Interviewer: What is the target?

Designer: It is a DUF2383 domain-containing protein from an unclassified Microbacterium, possibly just one domain of it.

Interviewer: And the site?

Designer: It is a helical surface mixing hydrophobic patches with charged residues and histidines. All structures and binding changes here are computed, and none is confirmed by measurement.

Interviewer: The target sequence is: MNAQPERDPAKQLVTAKMLVAMFEAQLTEYADMSDHDRENTERGQDLTQRLPGLHQGHTHWTQRVKDLEHHITHTTSDTA

The starting nanobody, numbered sequentially like the target, is: QVQLVESGGGVVQPGRSLRLSCAASGSSSSIVRSGWYRQAPGKQRELVASITGIFGTTNYADSVKGRFTISRDNSKNTMYLQMNSLKPEDTAVYYCYADQVVVDSSGKPKAADYWGQGTQVTVSS

Backbone model:
Amino acid sequence: MNAQPERDPAKQLVTAKMLVAMFEAQLTEYADMSDHDRENTERGQDLTQRLPGLHQGHTHWTQRVKDLEHHITHTTSDTA
Amino acid sequence: QVQLVESGGGVVQPGRSLRLSCAASGSSSSIVRSGWYRQAPGKQRELVASITGIFGTTNYADSVKGRFTISRDNSKNTMYLQMNSLKPEDTAVYYCYADQVVVDSSGKPKAADYWGQGTQVTVSS
């Protein structure tokens, strides 16, 4: 029964923000590394390899958060 | 590319308040942390406050805890520093900054930081 995507926009917003946070954590880790560690540690090399996907995911879900916030604002304004 | 512009600095008496603003323009995607540094004459630049991530986790220097509050309004791409109970030792040029991770057109990742021009805060009786 509950195989369908969540339809409550407020719950969708929480989920989207959590996904943004997951991508942010790895982007922030990369930003906090020195150039030396990015190139010379196993973790730095792994993050460097995955960063295009991490960046794409962050961009996608950040836009989804924006779209959900606009939707909720319009729905709230219409019901108020 | 991100451009940051500070405003709100000035000369105030001790005990008074100021609110600094930092407006961002350009591409703001993948900014992972932003905040404020300050530099007093003859001293090294020091972190004042930062705000990290979608949930807005804040961090403050011990010297400003309880007096300064960092916040942001993502709809305006603007970050604020509310400075209460100002002291002469808060006199400095205040700089906003942002940390960004980008991927260039060839797919190569880069970490970049951006800085504003600075706004002077002077606390003097």

Round one pairs I54L with F55Y in the binder's CDR2. What do those positions touch?

Designer: I54 rests against target K17, V20, A21 and E24, with a backbone hydrogen bond to E24. F55 covers target K17, M18 and A21. The pair is predicted to destabilize the complex severely. No reliable pose emerges, and this round cannot apportion the blame.

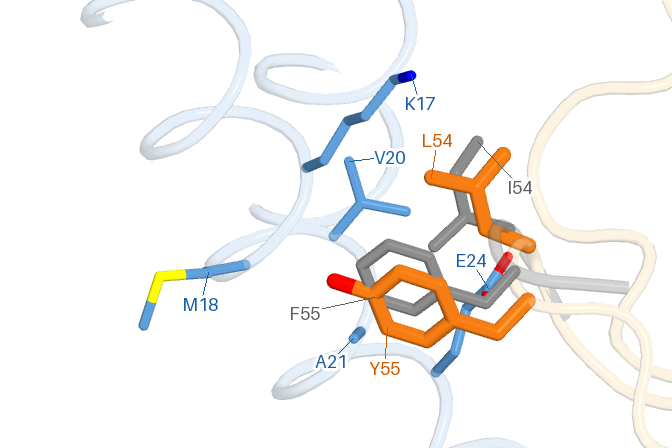
I54L and F55Y beside target K17, M18, V20, A21 and E24, with old side chains gray, new ones orange and target residues blue. Only one of the repeated predictions is pictured each time, with dashes for its possible hydrogen bonds; the text goes by what most predictions agree on, which may be fewer bonds.

Interviewer: What about G53E, next door?

Designer: G53 only grazes target E24. Predicted binding is essentially unchanged, so the parent sequence stays. E53 also just grazes E24, while binder T52 gains a hydrogen bond to it and I54 shifts toward target T62. Gains and losses may cancel.

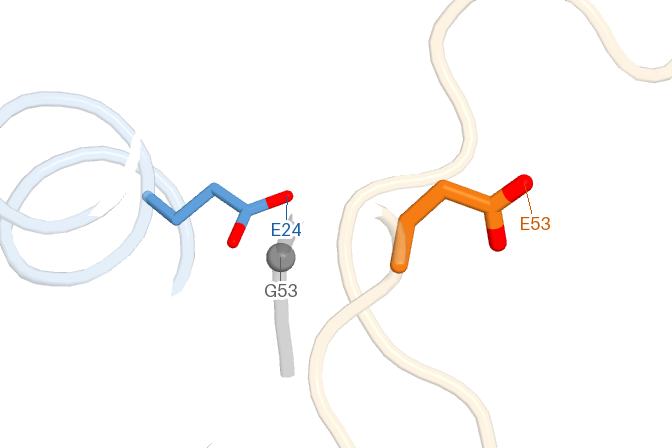
G53E near target E24, with the old binder laid onto the new pose.

Interviewer: And V101N, in CDR3?

Designer: V101 nestles among target L27, Y30, A31 and L51. The substitution is predicted to diminish binding. The pose becomes uncertain, plausibly because a polar amide is poorly satisfied in this greasy patch.

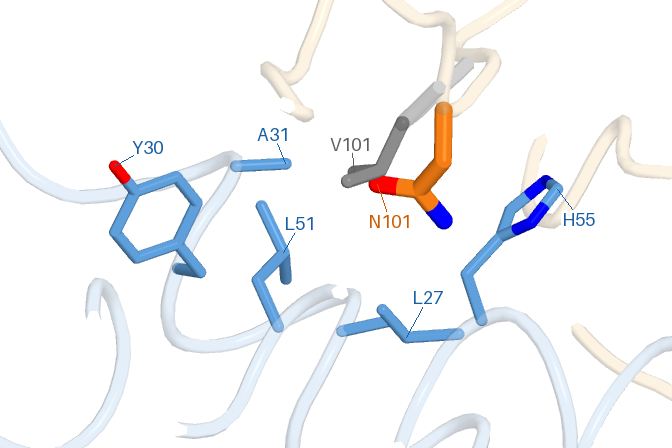
V101N with target L27, Y30, A31, L51 and H55.

Interviewer: How does I54N fare?

Designer: It replaces the isoleucine lying over target V20 and A21, and is predicted to diminish binding sharply. There is no dependable pose, but lost hydrophobic contact is a likely cause.

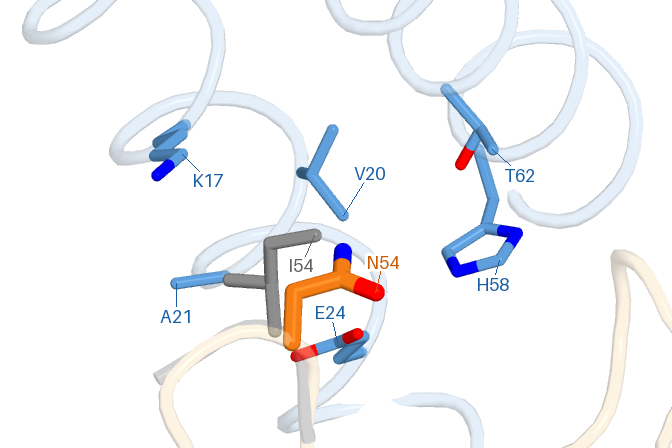
I54N laid onto the earlier pose, near target K17, V20, A21 and E24.

Interviewer: And I54R?

Designer: The same isoleucine also touches target K17 and E24. Arginine is predicted to destabilize the complex greatly. With no trustworthy pose, I can only infer that a long, charged side chain suits this spot poorly.

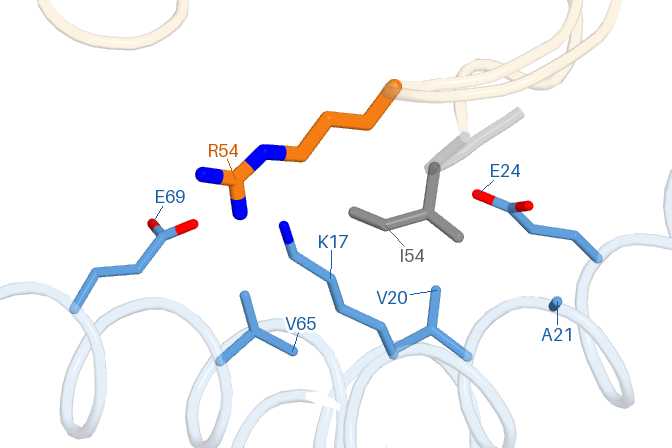
I54R laid onto the earlier pose, near target K17, V20, E24 and E69.

Interviewer: What does F55Y do alone?

Designer: F55 lies across target K17, M18 and A21. Adding a hydroxyl is predicted to diminish binding and leaves the pose unresolved, perhaps because the hydroxyl is costly to bury. Round one's loss is larger, suggesting that I54L hurts too.

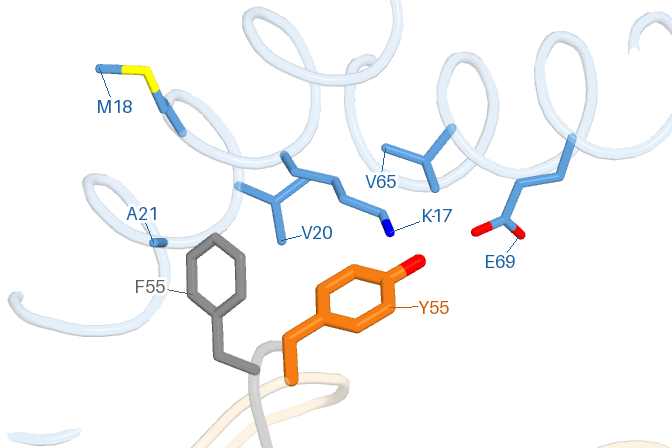
F55Y with target K17, M18, V20 and A21.

Interviewer: And F55R?

Designer: This removes the ring from that same patch and is predicted to destabilize the complex heavily. No convincing pose appears. Both replacements add polarity, and arginine may also be repelled by target K17.

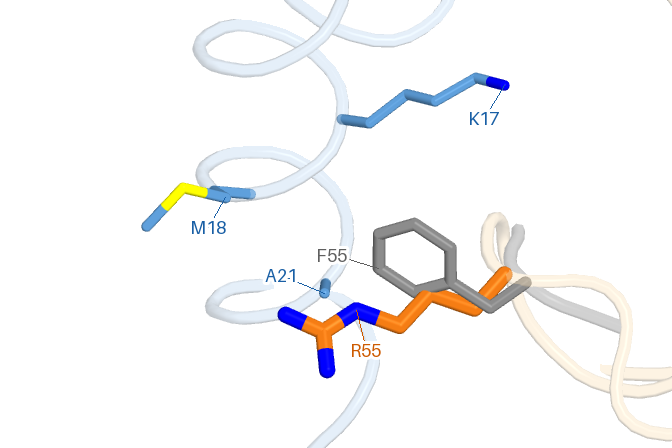
F55R with target K17, M18 and A21.

Interviewer: What happens with G53F plus K110F, in CDR2 and CDR3?

Designer: G53 skims target E24, and K110 skims target Y30. Together the substitutions are predicted to diminish binding drastically, and the parent sequence again stays. The rings might crowd the interface or distort the loops, but without a credible pose neither can be singled out.

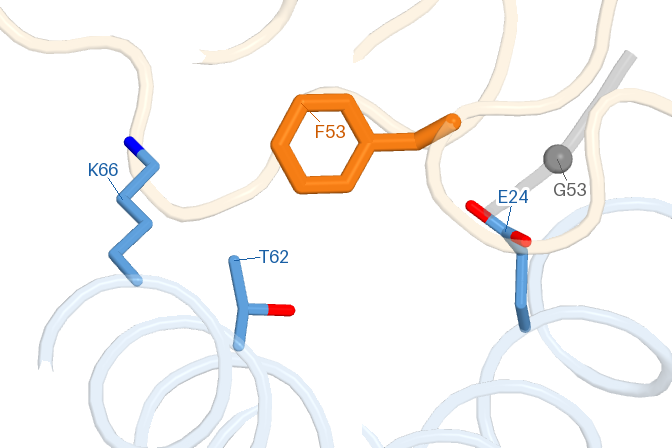
G53F with target E24, T62 and K66.

Interviewer: Next comes I31V, in CDR1.

Designer: I31 makes no lasting contact with the target. Valine is predicted to stabilize the complex and enters the parent sequence. It makes no lasting contact either, and binder S30 loses its hydrogen bond to target H55. The contacts don't explain the gain.

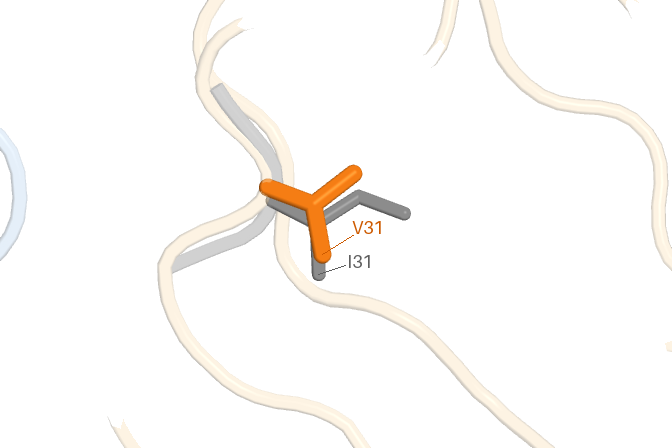
I31V, with no target residue close enough to draw.

Interviewer: What about D113K, in CDR3?

Designer: D113 also sits clear of the target. The charge reversal is predicted to boost binding and is carried forward. K113 stays clear too, while I54 and V101 shed some packing. Longer-range attraction to the target's acidic residues is conceivable, but the contacts offer no explanation.

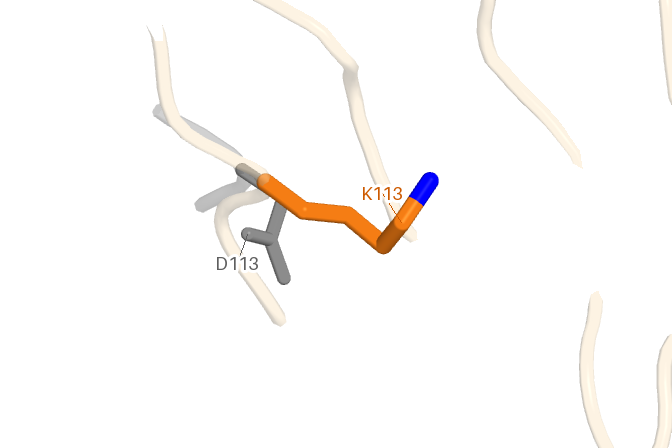
D113K, with no target residue near enough to show.

Interviewer: How about I54H with P109Q?

Designer: I54 now touches target K17, V20 and A21, and P109 in CDR3 meets target Y30, T48 and L51. This pair is predicted to destabilize the complex severely. The pose shifts: H54 moves to target T62 and K66, and Q109 to L51, P52 and H55, hydrogen-bonding with H55. That bond apparently cannot offset the lost packing, though either substitution could be responsible.

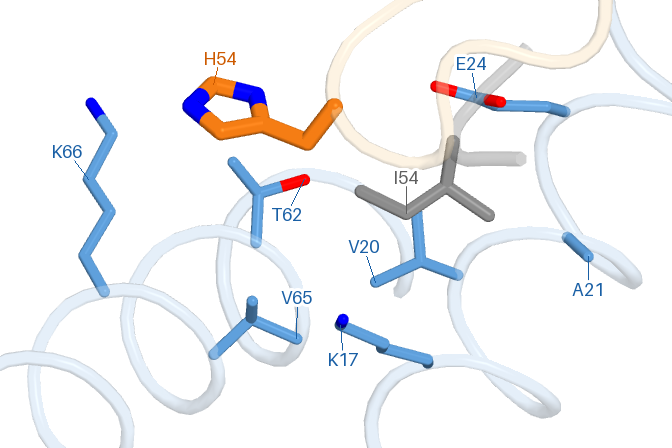
I54H with target K17, V20, A21, E24, T62 and K66.

Interviewer: And P109Y by itself?

Designer: It takes the proline away from target Y30, T48 and L51, and is predicted to diminish binding. Y109 lies against L51, P52 and H55, while binder V101 loses L51 and V103 loses H55. Proline's compact, rigid ring may hold CDR3 in a better shape.

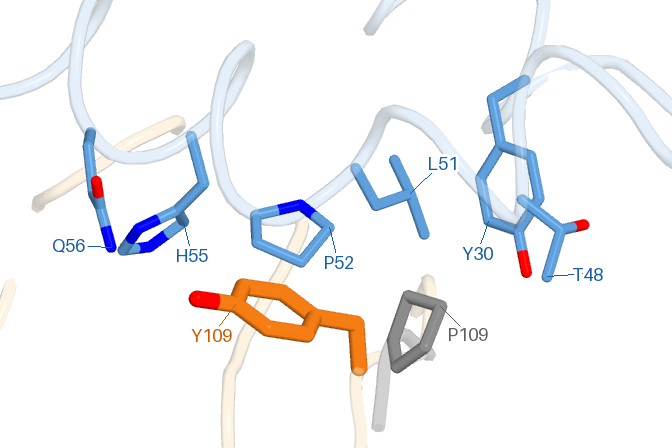
P109Y with target Y30, T48, L51, P52 and H55.

Interviewer: What of S29Y, in CDR1, with P109T?

Designer: S29 brushes target H55 and T59, and P109 has the contacts just described. The combination is predicted to destabilize the complex. Y29 merely brushes target T62 and K66, and T109 settles where tyrosine does, again with V103 losing H55. That recurring pattern suggests the proline matters, although S29Y may contribute.

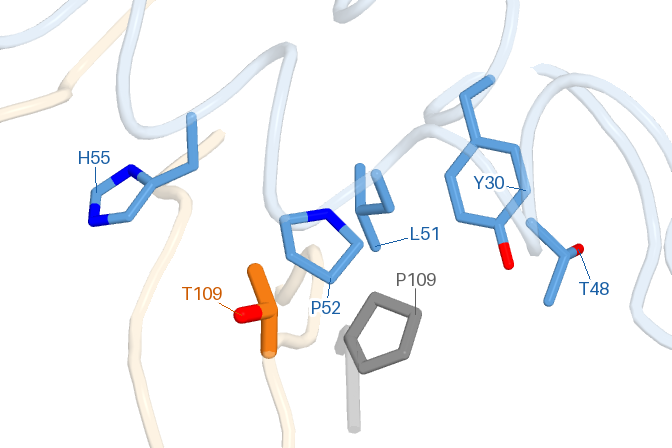
P109T with target Y30, T48, L51, P52 and H55.

Interviewer: Then R33V with I54V?

Designer: R33 in CDR1 forms a salt bridge with target D32, and I54 covers target K17, V20 and A21. Together these are predicted to diminish binding greatly. No firm pose results. Valine cannot make the salt bridge and offers less surface than isoleucine, so either loss could matter.

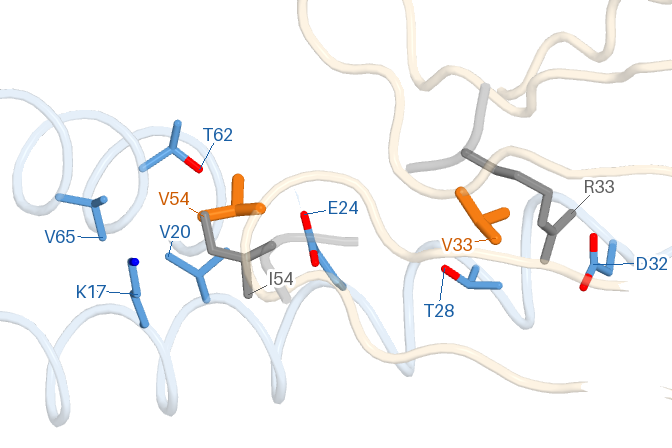
R33V and I54V with target K17, V20, E24, T28 and D32.

Interviewer: And S30A with I54R?

Designer: S30 in CDR1 now hydrogen-bonds to target H58, and I54 sits as before. The pair is predicted to destabilize the complex strongly, so it is dropped. A30 loses that bond. R54 keeps the backbone bond to target E24 but lies against T62, near the positive K66. Repulsion may contribute, yet uncharged replacements also fare badly, so isoleucine's shape and hydrophobicity seem the broader explanation.

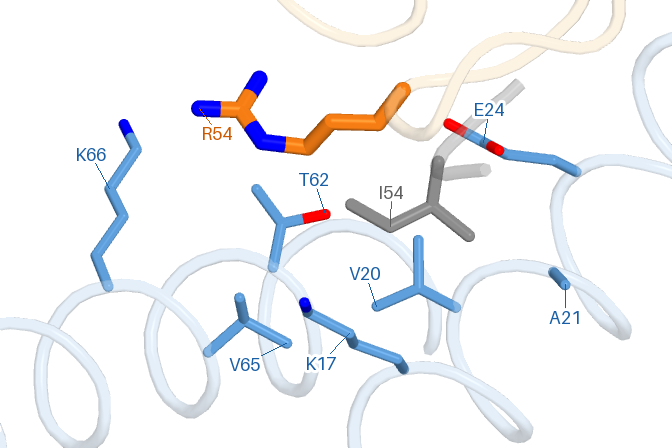
I54R with target K17, V20, A21, E24, T62 and K66.

Interviewer: What about G53E with V101I?

Designer: G53 hardly reaches target E24. V101 touches target L27 and L51, with a backbone hydrogen bond to H55. The pair is predicted to boost binding, and both substitutions are kept. E53 makes a backbone hydrogen bond to E24, binder T52 bonds to it too, and I101 presses against L27 and H55. The larger hydrophobic side chain may fill its patch better. G53E alone is neutral in an earlier parent sequence, but V101I is never isolated, so the credit stays with the pair.

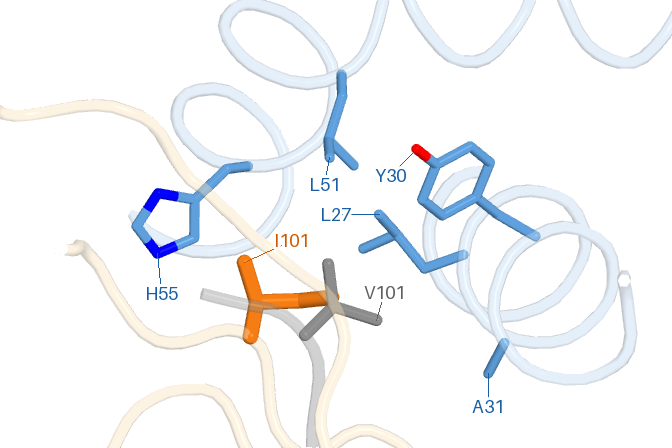
V101I with target L27, Y30, A31, L51 and H55.

Interviewer: Which design comes out best overall?

Designer: The one carrying I31V, G53E, V101I and D113K. Together they are predicted to stabilize the complex greatly relative to the start, with a confidently modelled interface.

Its sequence is: QVQLVESGGGVVQPGRSLRLSCAASGSSSSVVRSGWYRQAPGKQRELVASITEIFGTTNYADSVKGRFTISRDNSKNTMYLQMNSLKPEDTAVYYCYADQIVVDSSGKPKAAKYWGQGTQVTVSS

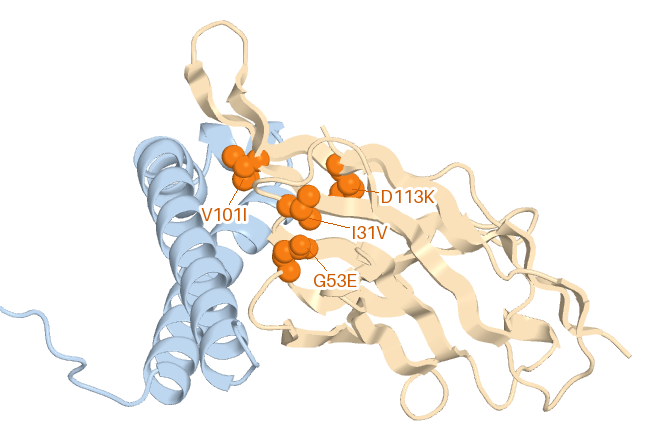
The whole final complex, with the target pale blue, the binder pale orange and side chains that differ from the start as orange spheres.

Interviewer: So what does this target want from a binder?

Designer: The predictions favor hydrophobic contacts in CDR2, with I54 against target V20, T62 and V65, and F55 against K17 and A21. Around them, T52 and the loop's backbone hydrogen-bond to target E24. In CDR3, they favor a branched aliphatic residue at 101 against target L27, and proline at 109 beside L51 and P52. In CDR1, the best design retains R33's salt bridge to target D32 and S30's hydrogen bond to a target histidine, though neither is tested alone. Away from the contacts, V31 and K113 are favored for unclear reasons. The predictions argue against polar or charged replacements at 54 and 55, asparagine at 101, and giving up the proline at 109.